# Designing a nanobody against pineapple dynein light chain

The target is dynein light chain from Ananas comosus: MAEGAAASVARLRVSDNNRKKPAAKITLKSADMAEEMREEVFCCARAAFDGHAMEKDVAEYIKKEFDRNHGPTWHCIVGGNFGSFVTHETNHFIYFYIESKAGLLFKSG

The starting nanobody, numbered sequentially along its chain: DVQLQESGGGLVQAGGSLRLSCAASGSLDSLIYVGWWRQAPGKEREFVARIGRDGKIRLADSVKGRFTISIDSAENTLALQMNRLKPEDTAVYYCFALGYSAYWGQGTQVTVSS

In silico complex, binder last:
């Protein structure tokens, strides 16, 4: 049996075994992006929607976060219905839904 | 709120070894993984290694066979053992935790001289 602390990140504990409400549902639609960065996008998007009501503010939050953590220049669009076609740097593109909203994040420039 | 603090960086000659440590305060909602990223001068942050909630380890191809990620149970810290260091490993190394939110440490400088 596992002894707890050996392979555990227990000092970085999840708040408890019962999390807050389930996180917003994310559906990946298309990506040219490494798995670790995709997971970061999803966490960032959830935080953005939790903290901001307007889609413009959500998009700005996500874009600024990625510029800060991964360097400029990122672009982000959030909305209900839109078509898009963009040129992006290799490995720096993701298109996803969070609940009923579409999110597009990519690096170009 | 979570704070991450790295230590163990420094100057080392090529072929040498360093061990980085990361201590955390606070707790994470819904942990996915903890790990390390690095940023070399003039470059973007690059994934280095992670340990997931299930204990599964993943390393970037560029460090496989040279770096080992582990939990130091005696110190209750995340560790990155870096062996056979190359000048290309020179970077600021960031401790990183991903759960409901993403948390970054302040970074520790690792410099590998030829």
């Amino acid at each position: 049996m596992a002894e707890g602390a050996a392979a555990s990140v227990a000092r970085l504990r999840v708040s408890d075994n019962n999390r807050k409400k389930p996180a917003a549902k994310i559906t990946l639609k298309s990506a040219d992006m490494a798995e670790e960065m995709r997971e970061e996008v999803f966490c960032c998007a959830r935080a953005a929607f939790d903290g901001h009501a307007m889609e413009k503010d959500v998009a700005e939050y996500i874009k600024k976060e990625f510029d800060r953590n991964h360097g400029p220049t990122w672009h982000c669009i959030v909305g209900g219905n839109f078509g898009s076609f963009v040129t992006h740097e290799t490995n720096h593109f993701i298109y996803f839904y969070i609940e009923s909203k579409a999110g597009l994040l990519f690096k170009s420039g | 709120d979570v704070q991450l603090q790295e230590s163990g960086g420094g100057l080392v000659q090529a072929g040498g070894s360093l061990r980085l440590s990361c201590a955390a305060s606070g707790s994470l909602d819904s942990l996915i993984y903890v790990g390390w990223w690095r940023q070399a001068p003039g470059k973007e942050r690059e994934f280095v290694a992670r340990i997931g909630r299930d204990g599964k380890i993943r390393l970037a191809d560029s460090v496989k066979g040279r770096f080992t990620i582990s939990i130091d149970s005696a110190e209750n810290t995340l560790a990155l053992q870096m062996n056979r260091l190359k000048p290309e490993d020179t970077a600021v190394y960031y401790c990183f935790a991903l759960g409901y939110s993403a948390y970054w440490g302040q970074g520790t400088q690792v410099t590998v001289s030829s």

All structures and binding outcomes here are computed, and none has been measured.

## The target's glutamates and the three CDRs

What happens when one positive side chain replaces another, with Arg50→Lys in the nanobody's CDR2? The change is predicted to improve binding. Arg50 forms salt bridges with the target's Glu36 and Glu39. Lys50 keeps them, packs against Glu36 and also reaches Glu35, which the binder's Arg58 gives up. Lysine's compact charged tip may fit this acidic cluster more easily. The variant becomes the baseline, the best design so far, on which the next trials build.

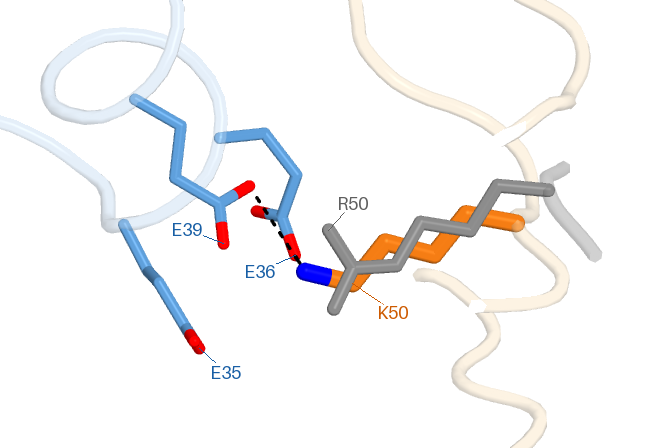
Arg50→Lys beside target Glu35, Glu36 and Glu39, with the old side chain gray, the new one orange and target residues blue. Here and below, any dashes link polar atoms that lie close in one sampled model; the discussion ignores those that don't recur across predictions.

How does CDR1 respond to Leu28→Ile together with Tyr33→Leu? The pair is predicted to destabilize the complex severely. In the baseline, Leu28 rests on the target's Leu12 and makes backbone hydrogen bonds with its Arg13 and Ser15, while Tyr33 lies against its Glu36. The variant cannot be placed reliably on the target. Branching next to the backbone or removing the ring could each be responsible.

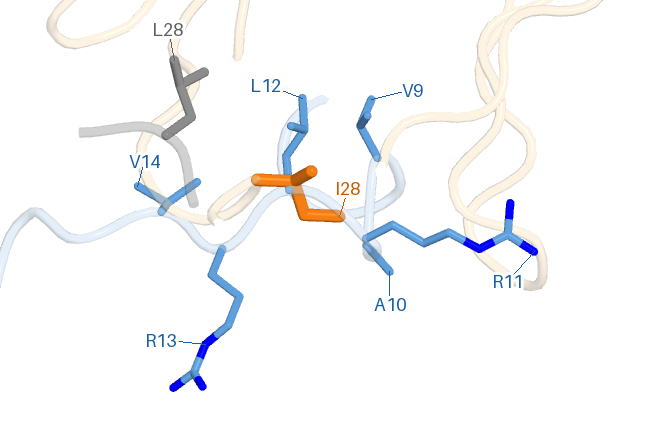
Leu28→Ile, overlaid on the baseline pose, with target residues Val9 through Val14.

Does it matter if CDR3 trades a ring for a small polar group, with Tyr100→Thr? This is predicted to be neutral. Tyr100 hydrogen-bonds to the target's Asp50, whereas threonine only grazes its Cys43 and Ala47. That bond seems dispensable here, perhaps offset by a new backbone bond from binder Asn76 to target Ala10. The baseline keeps tyrosine.

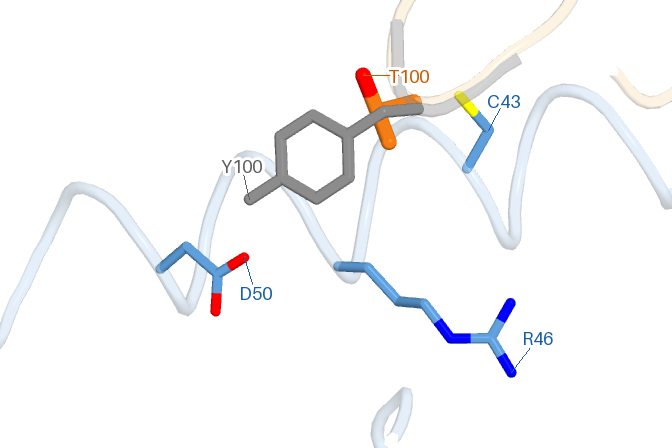
Tyr100→Thr with target Cys43, Arg46 and Asp50.

What about Ser30→Glu in CDR1, combined with Arg58→Tyr in CDR2? Together they are predicted to diminish binding. Ser30 brushes the target's Asp16 and Arg19, and glutamate merely brushes Arg19. Arg58 has a salt bridge to target Glu36, while tyrosine finds no lasting partner. Losing that bridge is the likelier cause, though the trial does not separate the changes.

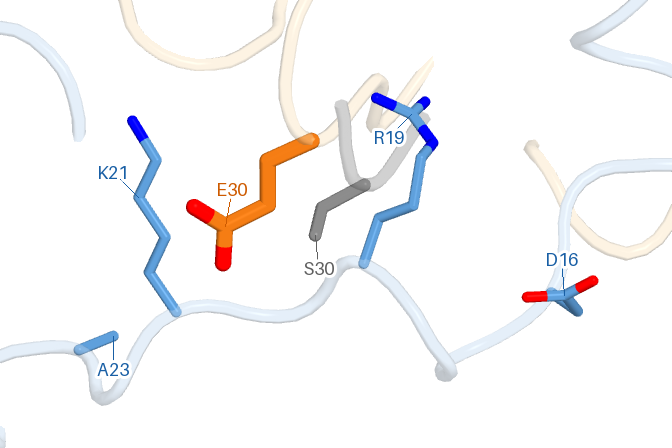
Ser30→Glu with target Asp16, Arg19, Lys21 and Ala23.

Suppose we make Lys50→Asp in CDR2 and Leu98→Met in CDR3? The combination is predicted to be highly deleterious, and no dependable pose emerges. Lys50 pairs with the target's Glu35, Glu36 and Glu39, and Leu98 sits against its Glu39 and Cys43. An aspartate facing those glutamates would turn attraction into repulsion, but methionine may contribute too.

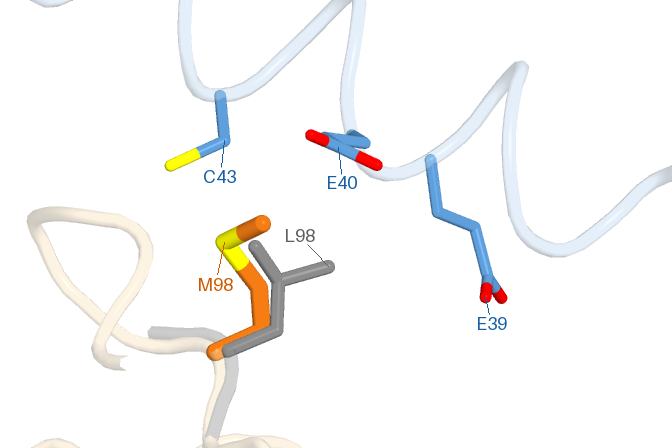
Leu98→Met, overlaid on the baseline pose, with target Glu39, Glu40 and Cys43.

## CDR3 and the turn of CDR2

What does a negative charge in CDR3 do, with Ser101→Glu? It is predicted to leave binding about the same. Serine only skims the target's Cys43, and glutamate makes no persistent contact, so there is apparently little to lose and nothing for the charge to pair with. Ser101 stays.

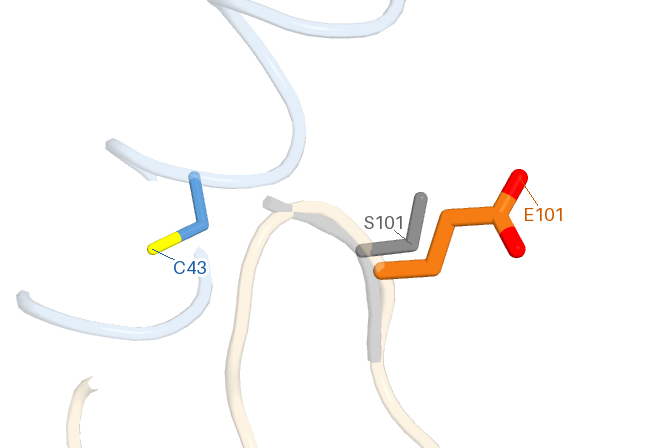
Ser101→Glu with target Cys43.

How does an aromatic ring fare in CDR2, with Asp54→Tyr? This change is predicted to impair binding. Asp54 lightly touches the target's Ala2. Tyrosine holds no steady contact, and the nanobody shifts on the target. Aspartate often supports tight turns, so its value may lie in shaping the loop.

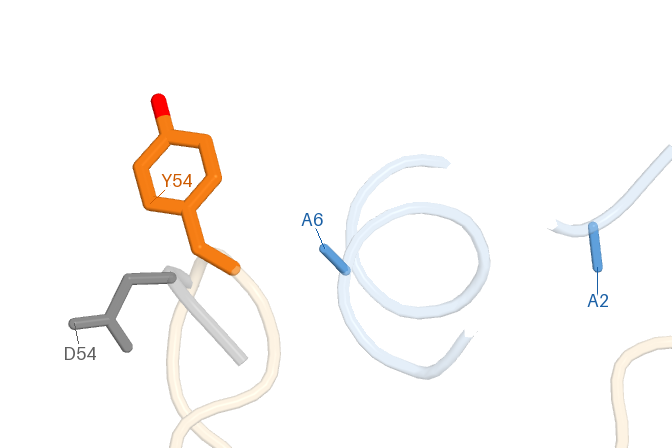
Asp54→Tyr with target Ala2 and Ala6.

Can the interface tell two isomers apart, with Leu98→Ile in CDR3? The swap is predicted to make little difference. Leucine lies against the target's helix at Glu39 and Cys43, and isoleucine covers these plus Glu40. Either branched hydrocarbon seems to suit the cysteine and the glutamates' nonpolar stems. The baseline retains leucine.

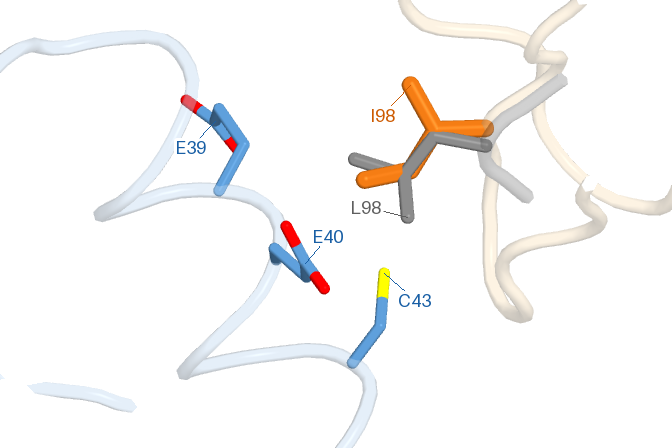
Leu98→Ile with target Glu39, Glu40 and Cys43.

Back in CDR2, what about a ring without a hydroxyl, Asp54→Phe? It is predicted to destabilize the complex. The faint contact with target Ala2 gives way to an equally faint one with target Asp16, the pose moves, and binder Leu28 comes off target Leu12. Since both rings fare poorly, bulk or the loss of aspartate is a better explanation than tyrosine's hydroxyl.

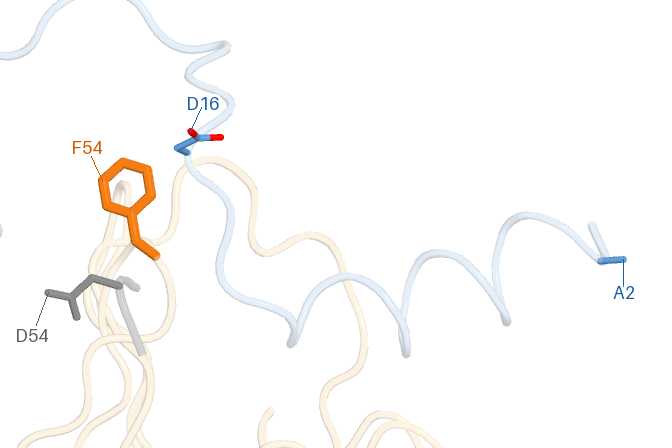
Asp54→Phe with target Ala2 and Asp16.

And what does Leu98→Met do by itself? On its own it is predicted to diminish binding. Methionine keeps leucine's contacts with target Glu39 and Cys43 and adds Glu40, just as isoleucine does, so those contacts don't explain the decline. Its flexible, unbranched chain may cost more to hold still. The loss is milder than with Lys50→Asp included, which suggests that the charge reversal does real harm.

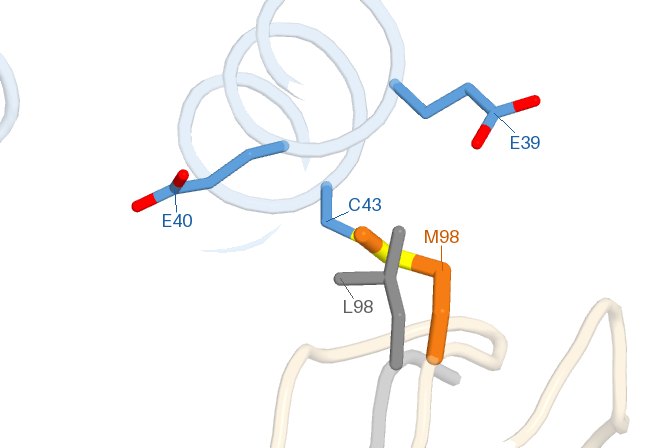
Leu98→Met with target Glu39, Glu40 and Cys43.

What follows from offering the target's Asp50 a positive partner, with Tyr100→Arg? The result is predicted to be neutral. A salt bridge replaces tyrosine's hydrogen bond to Asp50, while elsewhere binder Leu31 gains packing and binder Leu28 loses some. The charge pair may only repay the cost of shedding water and fixing a long side chain. Tyr100 remains.

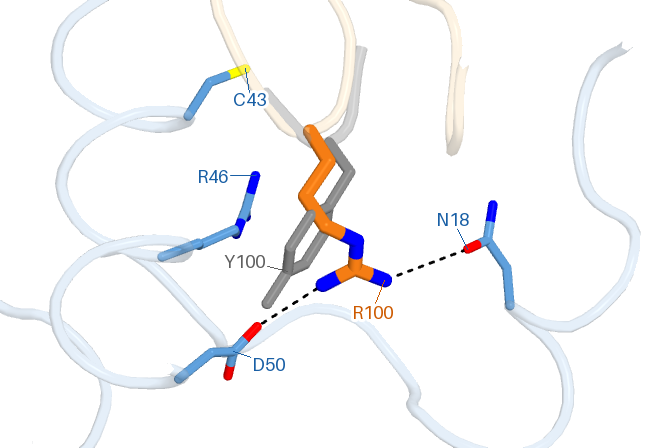
Tyr100→Arg with target Asn18, Cys43, Arg46 and Asp50.

## The target's N-terminal segment and the area around its Asp50

What if Leu28→Gln in CDR1 accompanies the reversal Lys50→Arg? The pair is predicted to impair binding. Gln28 packs against target Val14 but lacks leucine's contact with Leu12 and its backbone bonds to Arg13 and Ser15. Binder Arg50 still bridges the same glutamates, though without packing on Glu36. The looser CDR1 plausibly matters, but lysine already outperforms arginine in the opening trial, so glutamine cannot be singled out.

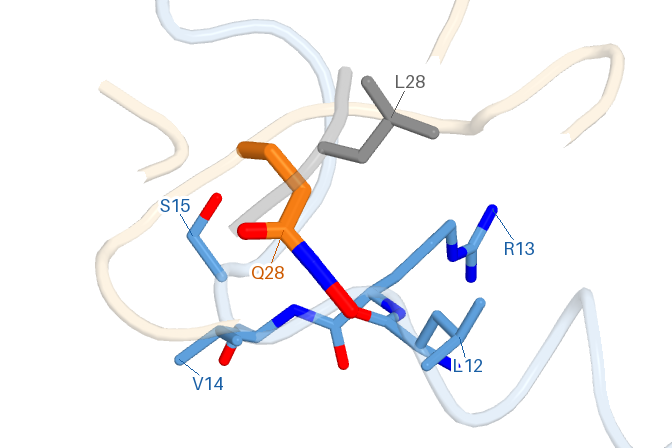
Leu28→Gln with target Leu12, Arg13, Val14 and Ser15.

How do Arg53→Phe in CDR2 and Ser101→Pro in CDR3 work together? They are predicted to boost binding. Arg53 only grazes the target's Ala6 and Val14, whereas phenylalanine settles against its Glu3, Gly4, Ala7 and Asn18. Pro101 exchanges serine's light touch on target Cys43 for light touches on Ala47 and Tyr61, and Tyr100 loses its bond to target Asp50. The ring may cover small residues well, and proline may stiffen CDR3. Both changes enter the baseline, with the credit undivided.

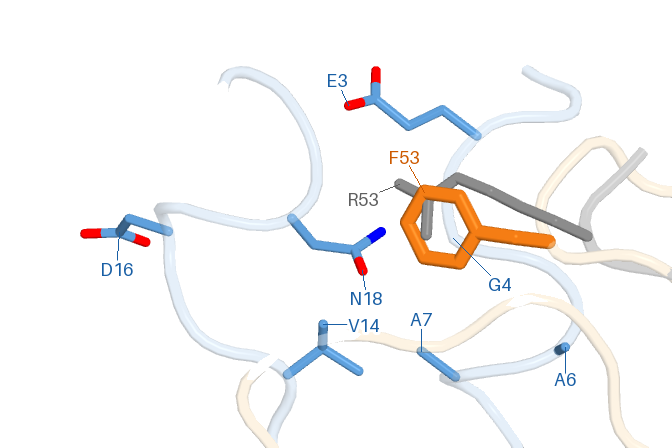
Arg53→Phe with target Glu3, Gly4, Ala6, Ala7, Val14, Asp16 and Asn18.

What does reversing a CDR1 charge achieve, with Asp29→Arg? Binding is predicted to stay much as it is. Asp29 has a backbone hydrogen bond with target Ser15, and arginine instead forms a salt bridge with target Asp50. Binder Leu31 and Phe53 also lose touch with target Asn18, so gains and losses may cancel. Asp29 is kept.

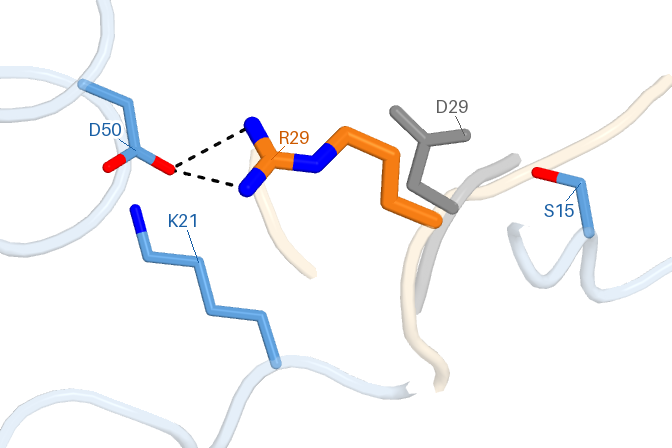
Asp29→Arg with target Ser15, Lys21 and Asp50.

How much does a hydroxyl count, with Tyr100→Phe? Removing it is predicted to be deleterious. In this baseline, Tyr100 packs against the target's Cys43, Arg46 and Ala47 and hydrogen-bonds to Arg46. Phenylalanine still lies on Arg46 and Ala47 but loses the bond and the Cys43 contact. Threonine and arginine, tolerated on the earlier baseline, can both hydrogen-bond, so this position may prefer a polar group.

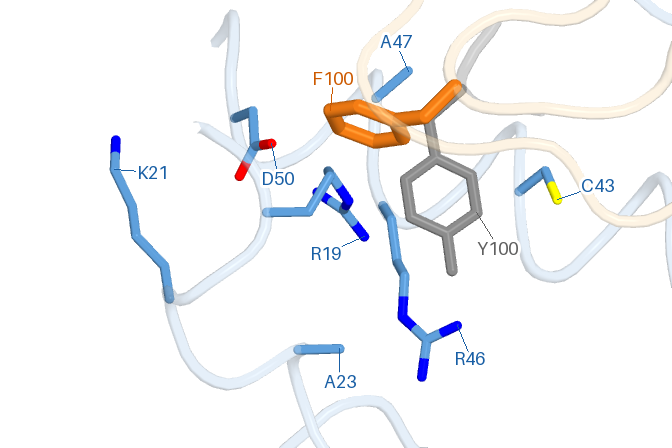
Tyr100→Phe with nearby target residues, including Cys43, Arg46, Ala47 and Asp50.

What happens to the CDR2 turn with Asp54→Glu and Gly55→Phe? These changes are predicted to destabilize the complex. Neither acid at position 54 holds a contact, and phenylalanine loses glycine's slight touch on target Ala5. The nanobody shifts, its Val2 leaves target Leu12, and its Gly26 and Leu28 lose backbone bonds to target Arg13. Glycine permits backbone angles that larger residues resist, so a distorted turn is plausible, although either change could contribute.

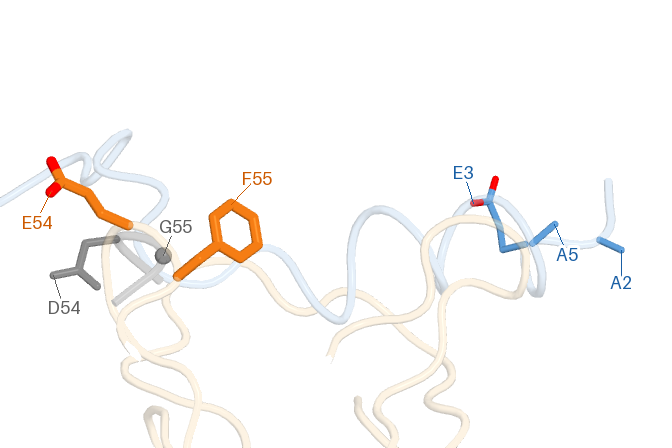
Asp54→Glu and Gly55→Phe with target Ala2, Glu3 and Ala5.

Now what if Asp29→Arg is paired with the reversal Phe53→Arg? The pair is predicted to be roughly neutral. Arg29 again trades the Ser15 bond for a bridge to target Asp50, here with target Lys21 uncomfortably close. Arg53 replaces the ring's packing with glancing contacts on target Gly4, Ala5, Ala6 and Val14. Since Asp29→Arg alone is also neutral, Phe53 looks dispensable, which points indirectly to Pro101 as the source of the earlier gain. The baseline is unchanged.

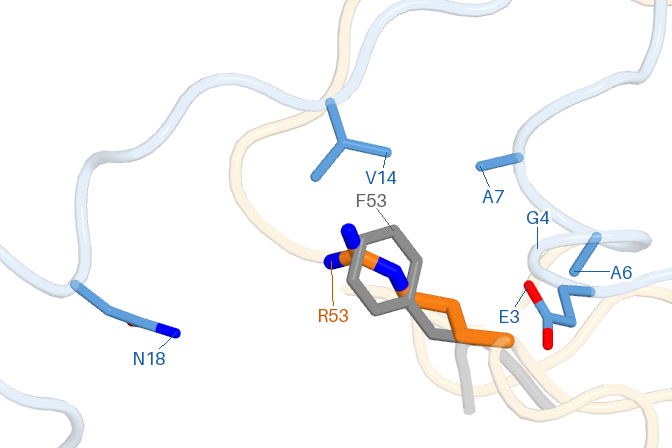
Phe53→Arg with target Glu3, Gly4, Ala6, Ala7, Val14 and Asn18.

## Around the target's Cys43

What does proline do in CDR1, with Ile32→Pro? It is predicted to impair binding drastically, leaving no trustworthy pose. Ile32 hardly touches the target's Cys43, so lost contact explains little. Proline lacks a backbone amide hydrogen and restricts the chain's angles, and it may deform the loop that holds the target's N-terminal segment.

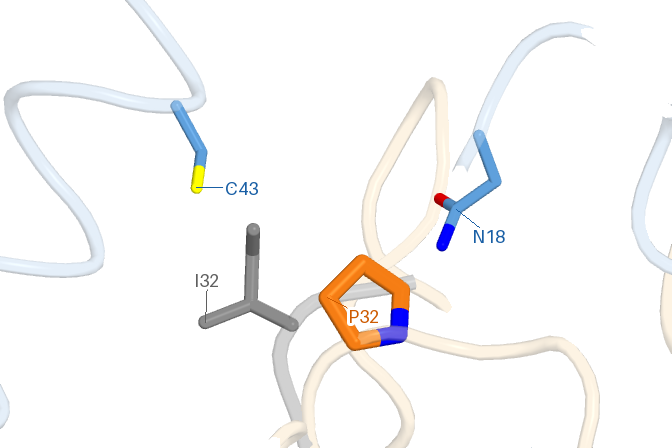
Ile32→Pro, overlaid on the baseline pose, with target Asn18 and Cys43.

And the same residue in CDR3, with Ala102→Pro? Here it is predicted to stabilize the complex. Alanine has no regular contact, while proline packs against the target's Cys43 and Cys44. This apparently outweighs the loss of binder Leu31 and Phe53 contacts with target Asn18, and of binder Trp104's hydrogen bond to target Asn69. The ring supplies nonpolar surface and, beside Pro101, may hold the loop in a suitable shape. The change is kept.

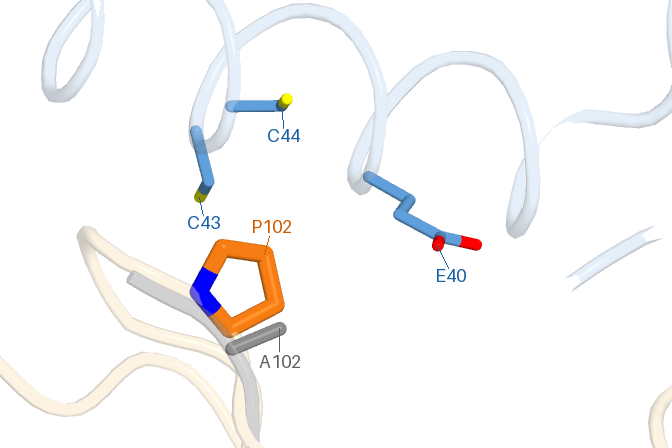
Ala102→Pro with target Glu40, Cys43 and Cys44.

## The interface as a whole

The best design carries Arg50→Lys, Arg53→Phe, Ser101→Pro and Ala102→Pro. It has a confidently modelled interface and is predicted to improve binding greatly over the start.

Its sequence is: DVQLQESGGGLVQAGGSLRLSCAASGSLDSLIYVGWWRQAPGKEREFVAKIGFDGKIRLADSVKGRFTISIDSAENTLALQMNRLKPEDTAVYYCFALGYPPYWGQGTQVTVSS

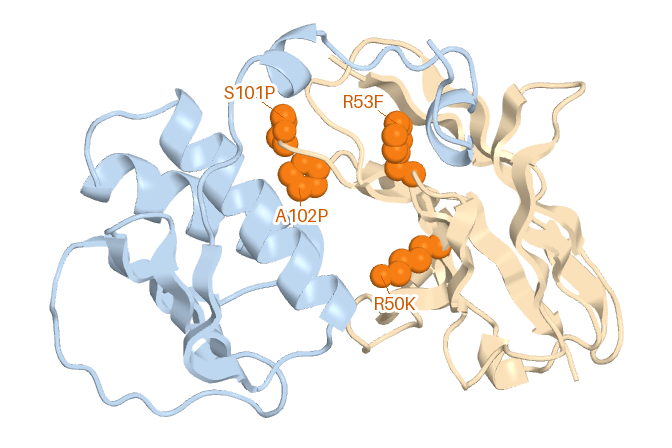
The final complex, with the target pale blue, the binder pale orange and side chains that differ from the start shown as orange spheres.

So what does this target want from a binder? At its Glu36 and Glu39, the predictions favor positive side chains, with lysine at binder position 50 and arginine at 58. Along the helix bearing its Cys43, Cys44 and Ala47, they favor compact nonpolar residues: leucine or isoleucine at 98 and prolines at 101 and 102, with a side chain able to hydrogen-bond at 100. At its Leu12 and Arg13, they favor keeping Leu28 and the backbone pairing of CDR1. The binder's framework also carries the modelled interface, with Trp37 and Phe47 against target Glu36 and Trp104 against target Asn69 and His70, though no trial tests these.

The predictions argue against an acid at binder position 50, methionine at 98, phenylalanine at 100, proline at 32 and aromatic rings in the Asp54–Gly55 turn. Positions 29 and 53 appear more forgiving, and a new salt bridge to the target's Asp50 brings no predicted gain.